# A minibinder against YtxJ, mutation by mutation

The target, the bacillithiol system redox-active protein YtxJ from Membranihabitans: MKNIKELQSTEDLDLLIERSKEKPQIIFKHSTSCSISAFVKNRVYKQLKSDSQDLDFNYLDLIQYRNISNLIADRFQVIHESPQIIVVSKGQSIYNASHLDISMDALPVVLEKIS

The starting design, a 69-residue minibinder: NKKEKKEDLLRQLKEELKKKKKDGKMSKIVLRYGDVETEIENDEEDDDFLINFLKEMIKEVKKLIKELQ

Predicted complex (target, then binder):
């Protein structure tokens, strides 16, 4: 079972950025009020359970923590979408995908390019 | 193709909505997008959760398909 961290403060985001210097950090932005976001979340979490790869996965509730979502868009220069996945390495966004295009199958390829 | 995957999902959603309206006891559905199956379960405290989920998904997927045109 993989541990999923939740982003609930600007300090959490700062710590994520520091961790990204050693290991890529995955941010999953989710809206609790949207059916596509719920569908995508269920799909992502099923793939996480079946994947043996050790990934640093960080969840953001967009409805409760809009200020953090705004900071992510500004800090990483990524246009906000919901749902959205962002991969951060060495403090920079190196990949993002949104809506039904989100797939954990794309991540091994992205992560190999930076290793 | 991304449009074809979304159109297939839309077809599945419409079929599941018809099934749920016909069979009120249906407590979960399975949807496929690409090679991945996803299970959505009804909420024990909200009998209408699956119907509302399906209606909202149909609306949002139609919107996404329109944006690809």

The site comprised a largely helical stretch of the target, from Ser33 to Gln47, and a loop bearing His99, Leu100 and Asp101. The binder faced it with two helices and two strands. All structures and effects described here came from computation, not experiment. Mutations always refer to the binder, and each trial started from the best design so far, called the working design.

## Trial 1

The first variant was p.Lys6Arg + p.Glu16Lys + p.Asp47Pro + p.Met57Phe. Lys6 lay against target Leu100 and formed a salt bridge with Asp101, while Met57 covered target Ser35, Ile36 and Phe39. The other two had no stable contacts. The variant was predicted to bind more loosely and was set aside. It could not be placed reliably on the target, and no single mutation could be blamed.

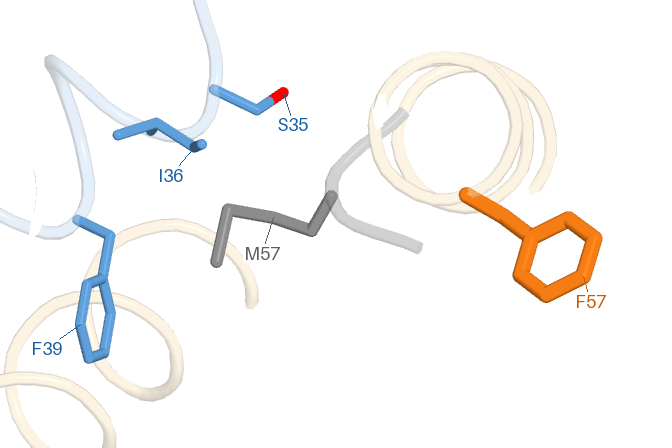
The p.Met57Phe mutation, overlaid on the earlier pose near target Ser35, Ile36 and Phe39, with the old side chain gray, the new one orange and the target blue. Here and below, any dashes link polar atoms that lie close in one sampled model; the text counts only contacts that most of the models share.

## Trial 2

In p.Thr38Ser + p.Phe53Tyr + p.Glu60Leu, all three sites lay at the interface: Thr38 against target Phe39 and Asn42, Phe53 against Ser35 and Phe39, and Glu60 against Ile36. The mutations left a weaker predicted binder, with no dependable pose. Removing a methyl group and adding a hydroxyl near target Phe39 may have disturbed its nonpolar surroundings.

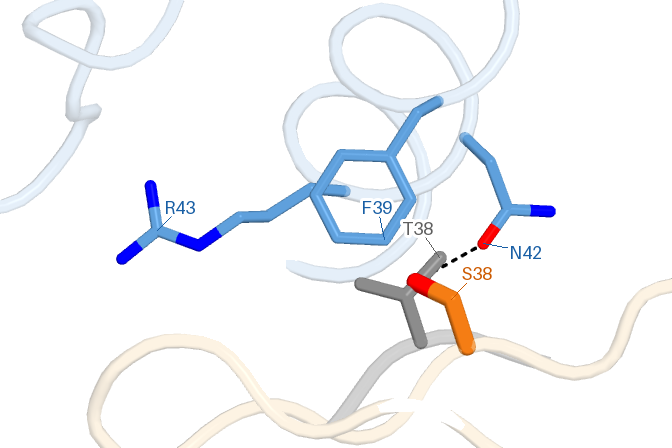
The p.Thr38Ser mutation beside target Phe39, Asn42 and Arg43.

## Trial 3

Next came p.Leu17Met + p.Asp23Glu + p.Tyr33Phe + p.Glu56Lys. Tyr33 rested on target Phe39 and Leu100, and Glu56 hydrogen-bonded to target Ser35; the others made no lasting contact. The computed effect was unfavorable and the pose uncertain. Loss of the tyrosine hydroxyl and the charge reversal were both possible causes.

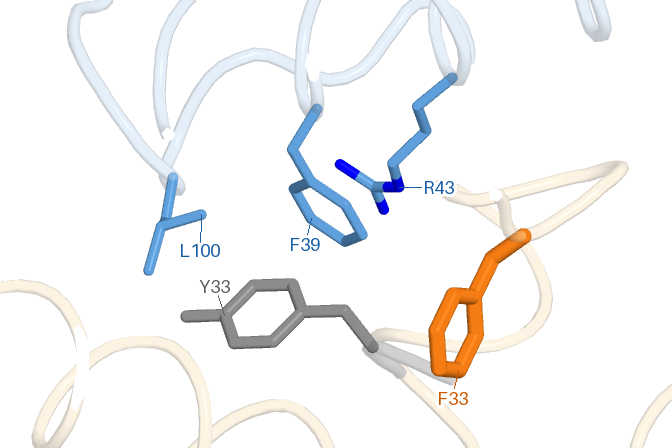
The p.Tyr33Phe mutation, overlaid on the earlier pose near target Phe39, Arg43 and Leu100.

## Trial 4

The pair p.Lys3Leu + p.Met57Phe altered one residue outside the interface and one covering target Ser35, Ile36 and Phe39. The modelled interface bound about as before, so neither was kept. Phe57 retained methionine's partners, reached target Leu100 and made a backbone hydrogen bond to Ser35, while Leu3 stayed clear. This hydrophobic patch apparently had room for a ring.

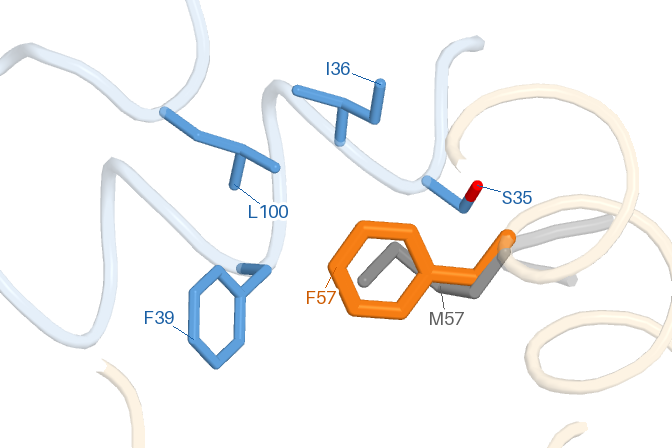
The p.Met57Phe mutation among target Ser35, Ile36, Phe39 and Leu100.

## Trial 5

With p.Phe53Val + p.Glu56His, two neighbors of target Ser35 changed; Phe53 also touched target Phe39. In the model this looked like a downgrade, and no convincing pose emerged. Valine may have been too short to replace the ring, although the histidine could also have been responsible.

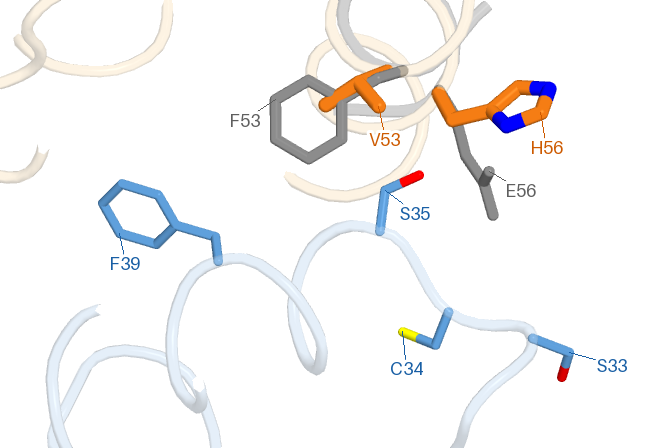
The p.Phe53Val and p.Glu56His mutations near target Ser33, Cys34, Ser35 and Phe39.

## Trial 6

The variant p.Tyr33Phe + p.Glu39Lys + p.Met57Asp changed two residues that touched target Phe39, along with Glu39, which grazed target Asn42. It looked like a worse predicted binder than the working design and lacked a reliable pose. Burying aspartate against target Ile36 and Phe39 would be costly, a plausible but unisolated cause.

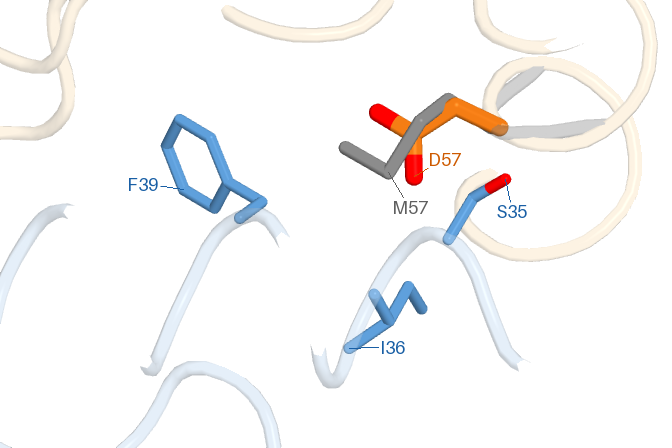
The p.Met57Asp mutation, overlaid on the earlier pose near target Ser35, Ile36 and Phe39.

## Trial 7

In p.Ile40Tyr + p.Met57Ser + p.Val61Gln, Met57 was replaced together with two marginal contacts: Ile40 near target Phe39 and Asn42, and Val61 near target Ile36 and Leu100. Looser binding was predicted, with the placement unresolved. Polar serine and glutamine probably suited the hydrophobic patch poorly, and tyrosine added bulk beside it.

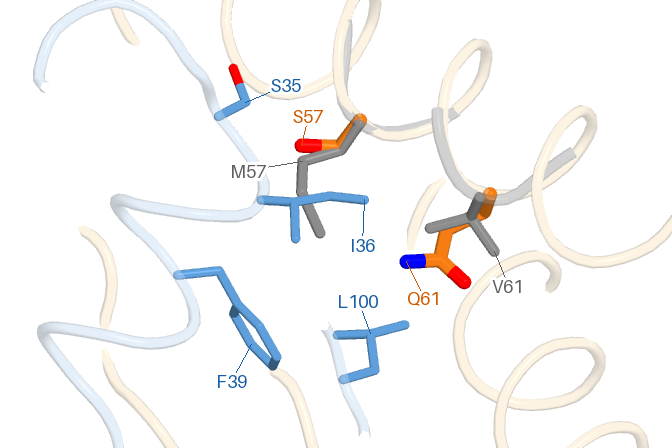
The p.Met57Ser and p.Val61Gln mutations, overlaid on the earlier pose near target Ser35, Ile36, Phe39 and Leu100.

## Trial 8

The pair p.Glu56Lys + p.Leu64Ile altered a hydrogen-bond partner of target Ser35 and a leucine touching target Ile36 and Leu100. It left a roughly equal predicted binder and was not retained. Lys56 only brushed Ser35 and Ile64 kept only Leu100, while binder Thr38 gained target Arg43. The glutamate's hydrogen bond therefore seemed dispensable.

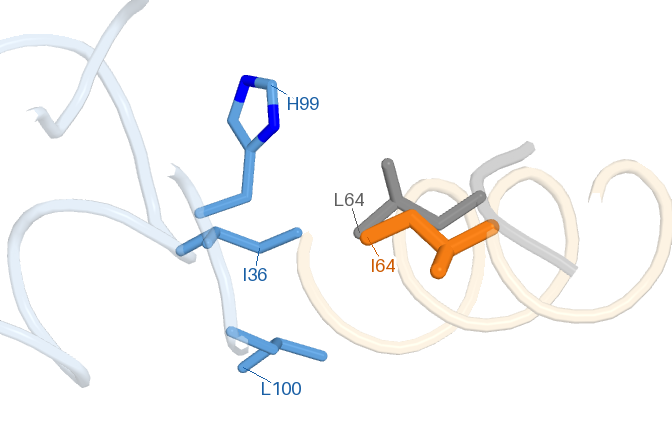
The p.Leu64Ile mutation near target Ile36, His99 and Leu100.

## Trial 9

The single mutation p.Val36Ile enlarged a strand residue lying against target Arg43 and Gln47. It had essentially no computed effect and was left out. Isoleucine met the same partners, suggesting that its extra carbon found little more to cover.

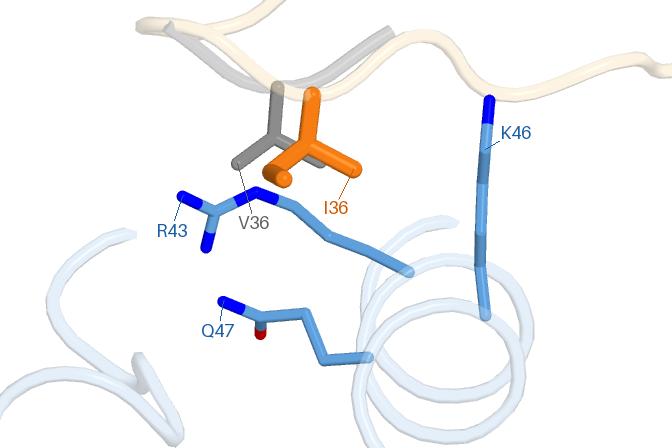
The p.Val36Ile mutation near target Arg43, Lys46 and Gln47.

## Trial 10

The next combination was p.Lys6His + p.Met57Phe + p.Glu67Lys. Lys6 touched target Leu100 and Asp101, Met57 covered target Ser35, Ile36 and Phe39, and Glu67 had no stable partner. The interface was predicted to bind better, and the variant became the working design.

His6 kept Leu100 but gave up the salt bridge, and Lys67 made no lasting contact. Phe57 covered the same patch and hydrogen-bonded through the backbone to Ser35, which lost its bond to binder Glu56. The ring may have helped, but it had brought no net gain in trial 4, so the credit belonged to the combination.

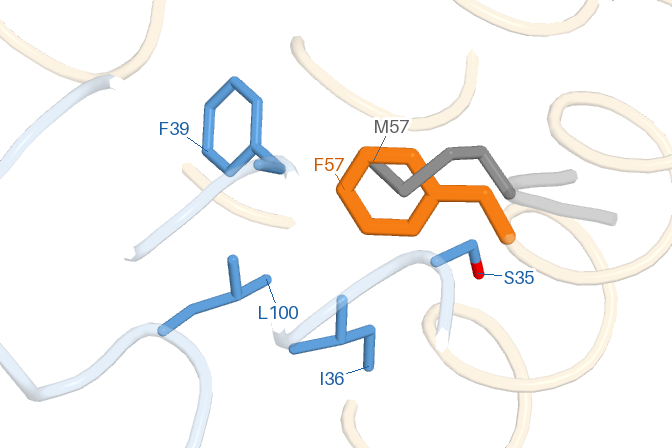
The p.Met57Phe mutation beside target Ser35, Ile36, Phe39 and Leu100.

## Trial 11

On its own, p.Glu56Gln removed the charge from a residue still resting on target Ser35. The calculation indicated an upgrade, and it was kept. Gln56 stayed against Ser35 while the surrounding bonds shifted. Binder Phe53 took over the backbone hydrogen bond from Phe57, and binder Glu60 moved against Ser35 and bonded to its backbone. A neutral amide, similar in shape to glutamate, may have let Glu60 settle there without a repelling neighbor.

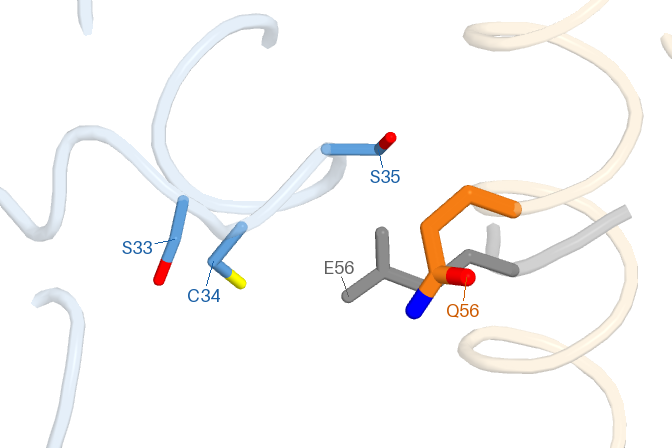
The p.Glu56Gln mutation near target Ser33, Cys34 and Ser35.

## Trial 12

The pair p.Ile40Asp + p.Leu64Tyr replaced Ile40, now against target Phe39 and Asn42, and Leu64, against target Ile36, His99 and Leu100. The variant looked far worse than the working design in the prediction, with no trustworthy pose. A charge beside Phe39, a bulky ring in leucine's place, or both could have disrupted the packing.

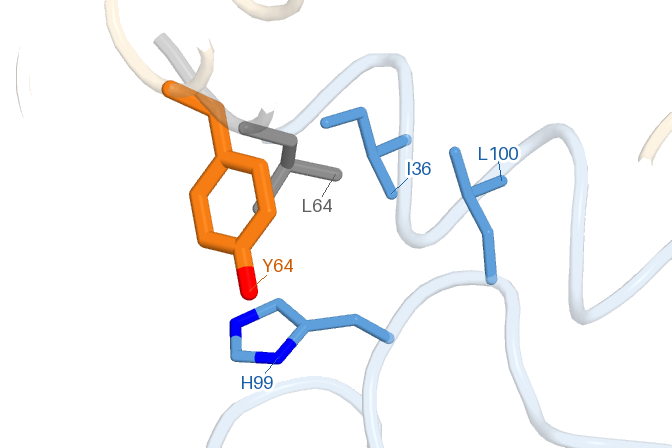
The p.Leu64Tyr mutation near target Ile36, His99 and Leu100.

## Trial 13

Here p.Lys3Leu was tried alone, at a first-helix position with no stable target contact. The variant was predicted to bind more tightly and was carried forward. Leu3 stayed off the target too, so the contacts did not explain the gain.

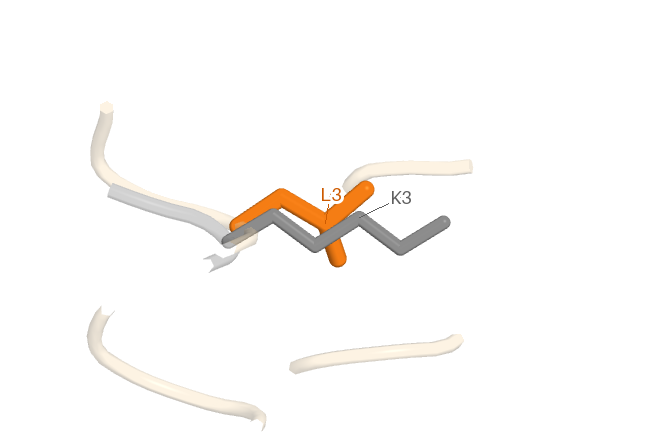
The p.Lys3Leu mutation, with no target residue close enough to draw.

## Trial 14

In p.Arg32Glu + p.Val36Ile, Arg32 had no regular partner and Val36 lay against target Arg43. The pair left a stronger predicted binder and was adopted. Ile36 kept that contact, Glu32 made none, and binder Tyr33 gained a backbone hydrogen bond to Arg43. Since isoleucine alone had been neutral on an earlier design, the charge reversal may have helped near this basic part of the target, though it was never isolated.

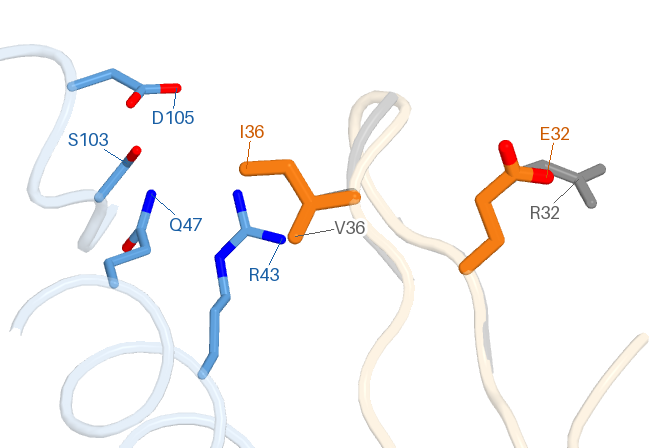
The p.Arg32Glu and p.Val36Ile mutations near target Arg43, Gln47, Ser103 and Asp105.

## Trial 15

The mutation p.Lys28Ala shortened a loop residue that did not engage the target. No appreciable effect was computed, and the working design stood. Alanine likewise made no contact, as suited a position outside the interface.

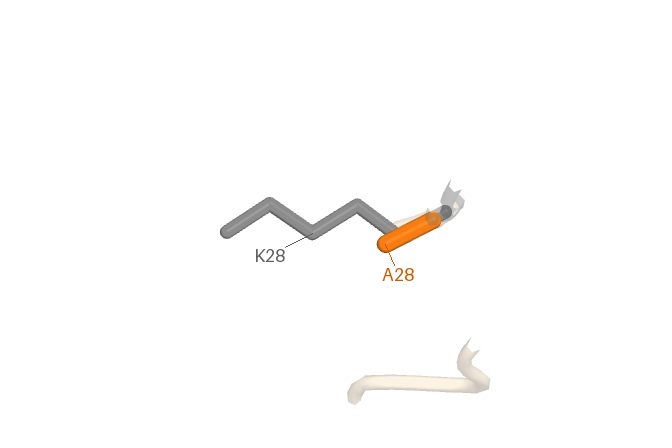
The p.Lys28Ala mutation, with no target residue within drawing range.

## Trial 16

Among the sites of p.Lys5Met + p.Lys19Arg + p.Leu31Ile + p.Glu41Pro, only Leu31 consistently touched the target, at Phe39. The modelled interface bound better, and all four were retained. Ile31 kept Phe39, while Met5 and Arg19 stayed clear. Pro41 settled against target Ala38 and Asn42; binder Phe53 also gained Ala38, and binder Ile40 lost Asn42. Proline plausibly stiffened the loop and supplied a compact nonpolar surface, although this trial could not separate its contribution.

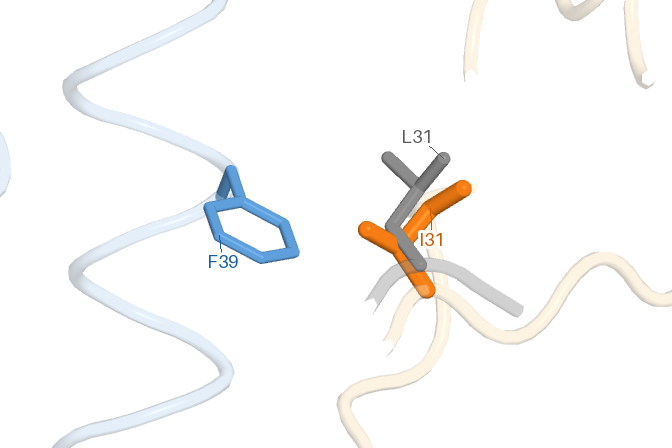
The p.Leu31Ile mutation beside target Phe39.

## Trial 17

None of the residues altered in p.Lys20Val + p.Glu45Asp + p.Lys66Arg had a stable target partner. In the model the variant looked much the same, and it was not kept. The new side chains also stayed off the interface, which probably explained the lack of effect.

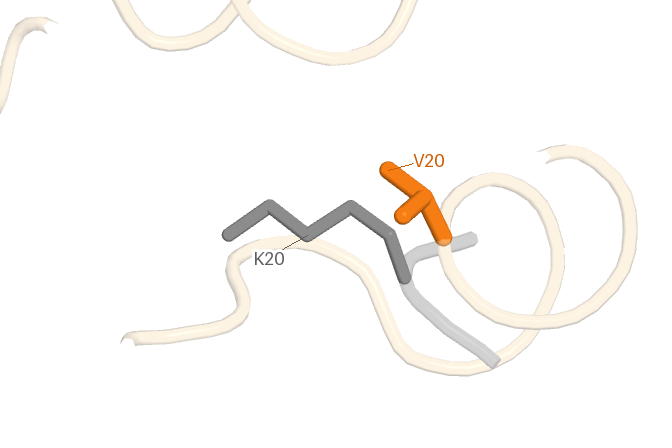
The p.Lys20Val mutation, with no target residue near enough to show.

## Trial 18

The single mutation p.Pro41Gln replaced the loop residue resting on target Ala38 and Asn42. The variant looked like a worse predicted binder than the working design and was dropped. Gln41 held neither contact, and binder Phe53 lost Ala38, although binder Ile40 regained Asn42. This reversed the contact changes of trial 16 and supported a role for proline that flexible, polar glutamine, like glutamate before it, apparently could not fill.

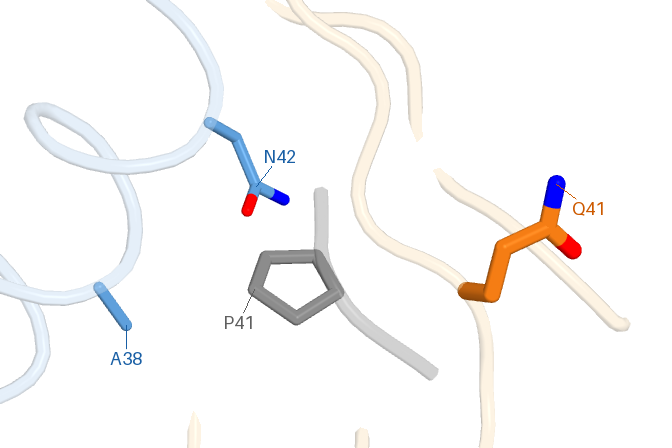
The p.Pro41Gln mutation near target Ala38 and Asn42.

## The final design

The best design came from trial 16, with the mutations of trials 10, 11, 13 and 14 already in place. It was predicted to bind far better than the start, through a confidently modelled interface.

Its sequence: NKLEMHEDLLRQLKEELKRKKKDGKMSKIVIEYGDIETEIPNDEEDDDFLINFLKQFIKEVKKLIKKLQ

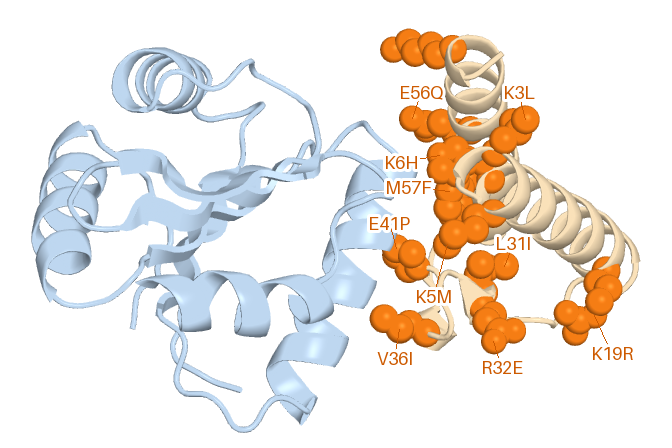
The final complex, with the target pale blue, the binder pale orange and side chains that differ from the start as orange spheres.

## What the target wants

The predictions favored hydrophobic cover for target Ile36, Phe39 and Leu100. Binder Ile31, Tyr33, Thr38, Ile40 and Phe57 surrounded Phe39; Phe57, Val61 and Leu64 met Ile36; and His6, Leu9, Tyr33 and Leu64 met Leu100. Binder position 57 accepted methionine or phenylalanine, and position 64 leucine or isoleucine.

Around target Ser35, they favored neutral Gln56, with Phe53 and Glu60 providing packing and hydrogen bonds. Against target Ala38 and Asn42, they favored proline at binder position 41. These preferences at 56 and 41 were each supported by a single mutation, as was the unexplained benefit of Leu3. At the edges, binder Glu37 and Glu39 made backbone hydrogen bonds to target Lys46 and Asn42, valine or isoleucine at binder position 36 met Arg43, and binder Lys2 paired with Asp101.

The predictions disfavored glutamine at binder position 41. They also ran against variants with small polar or charged residues at 57, valine at 53, or aspartate at 40 together with tyrosine at 64, although those warnings all rested on combined mutations.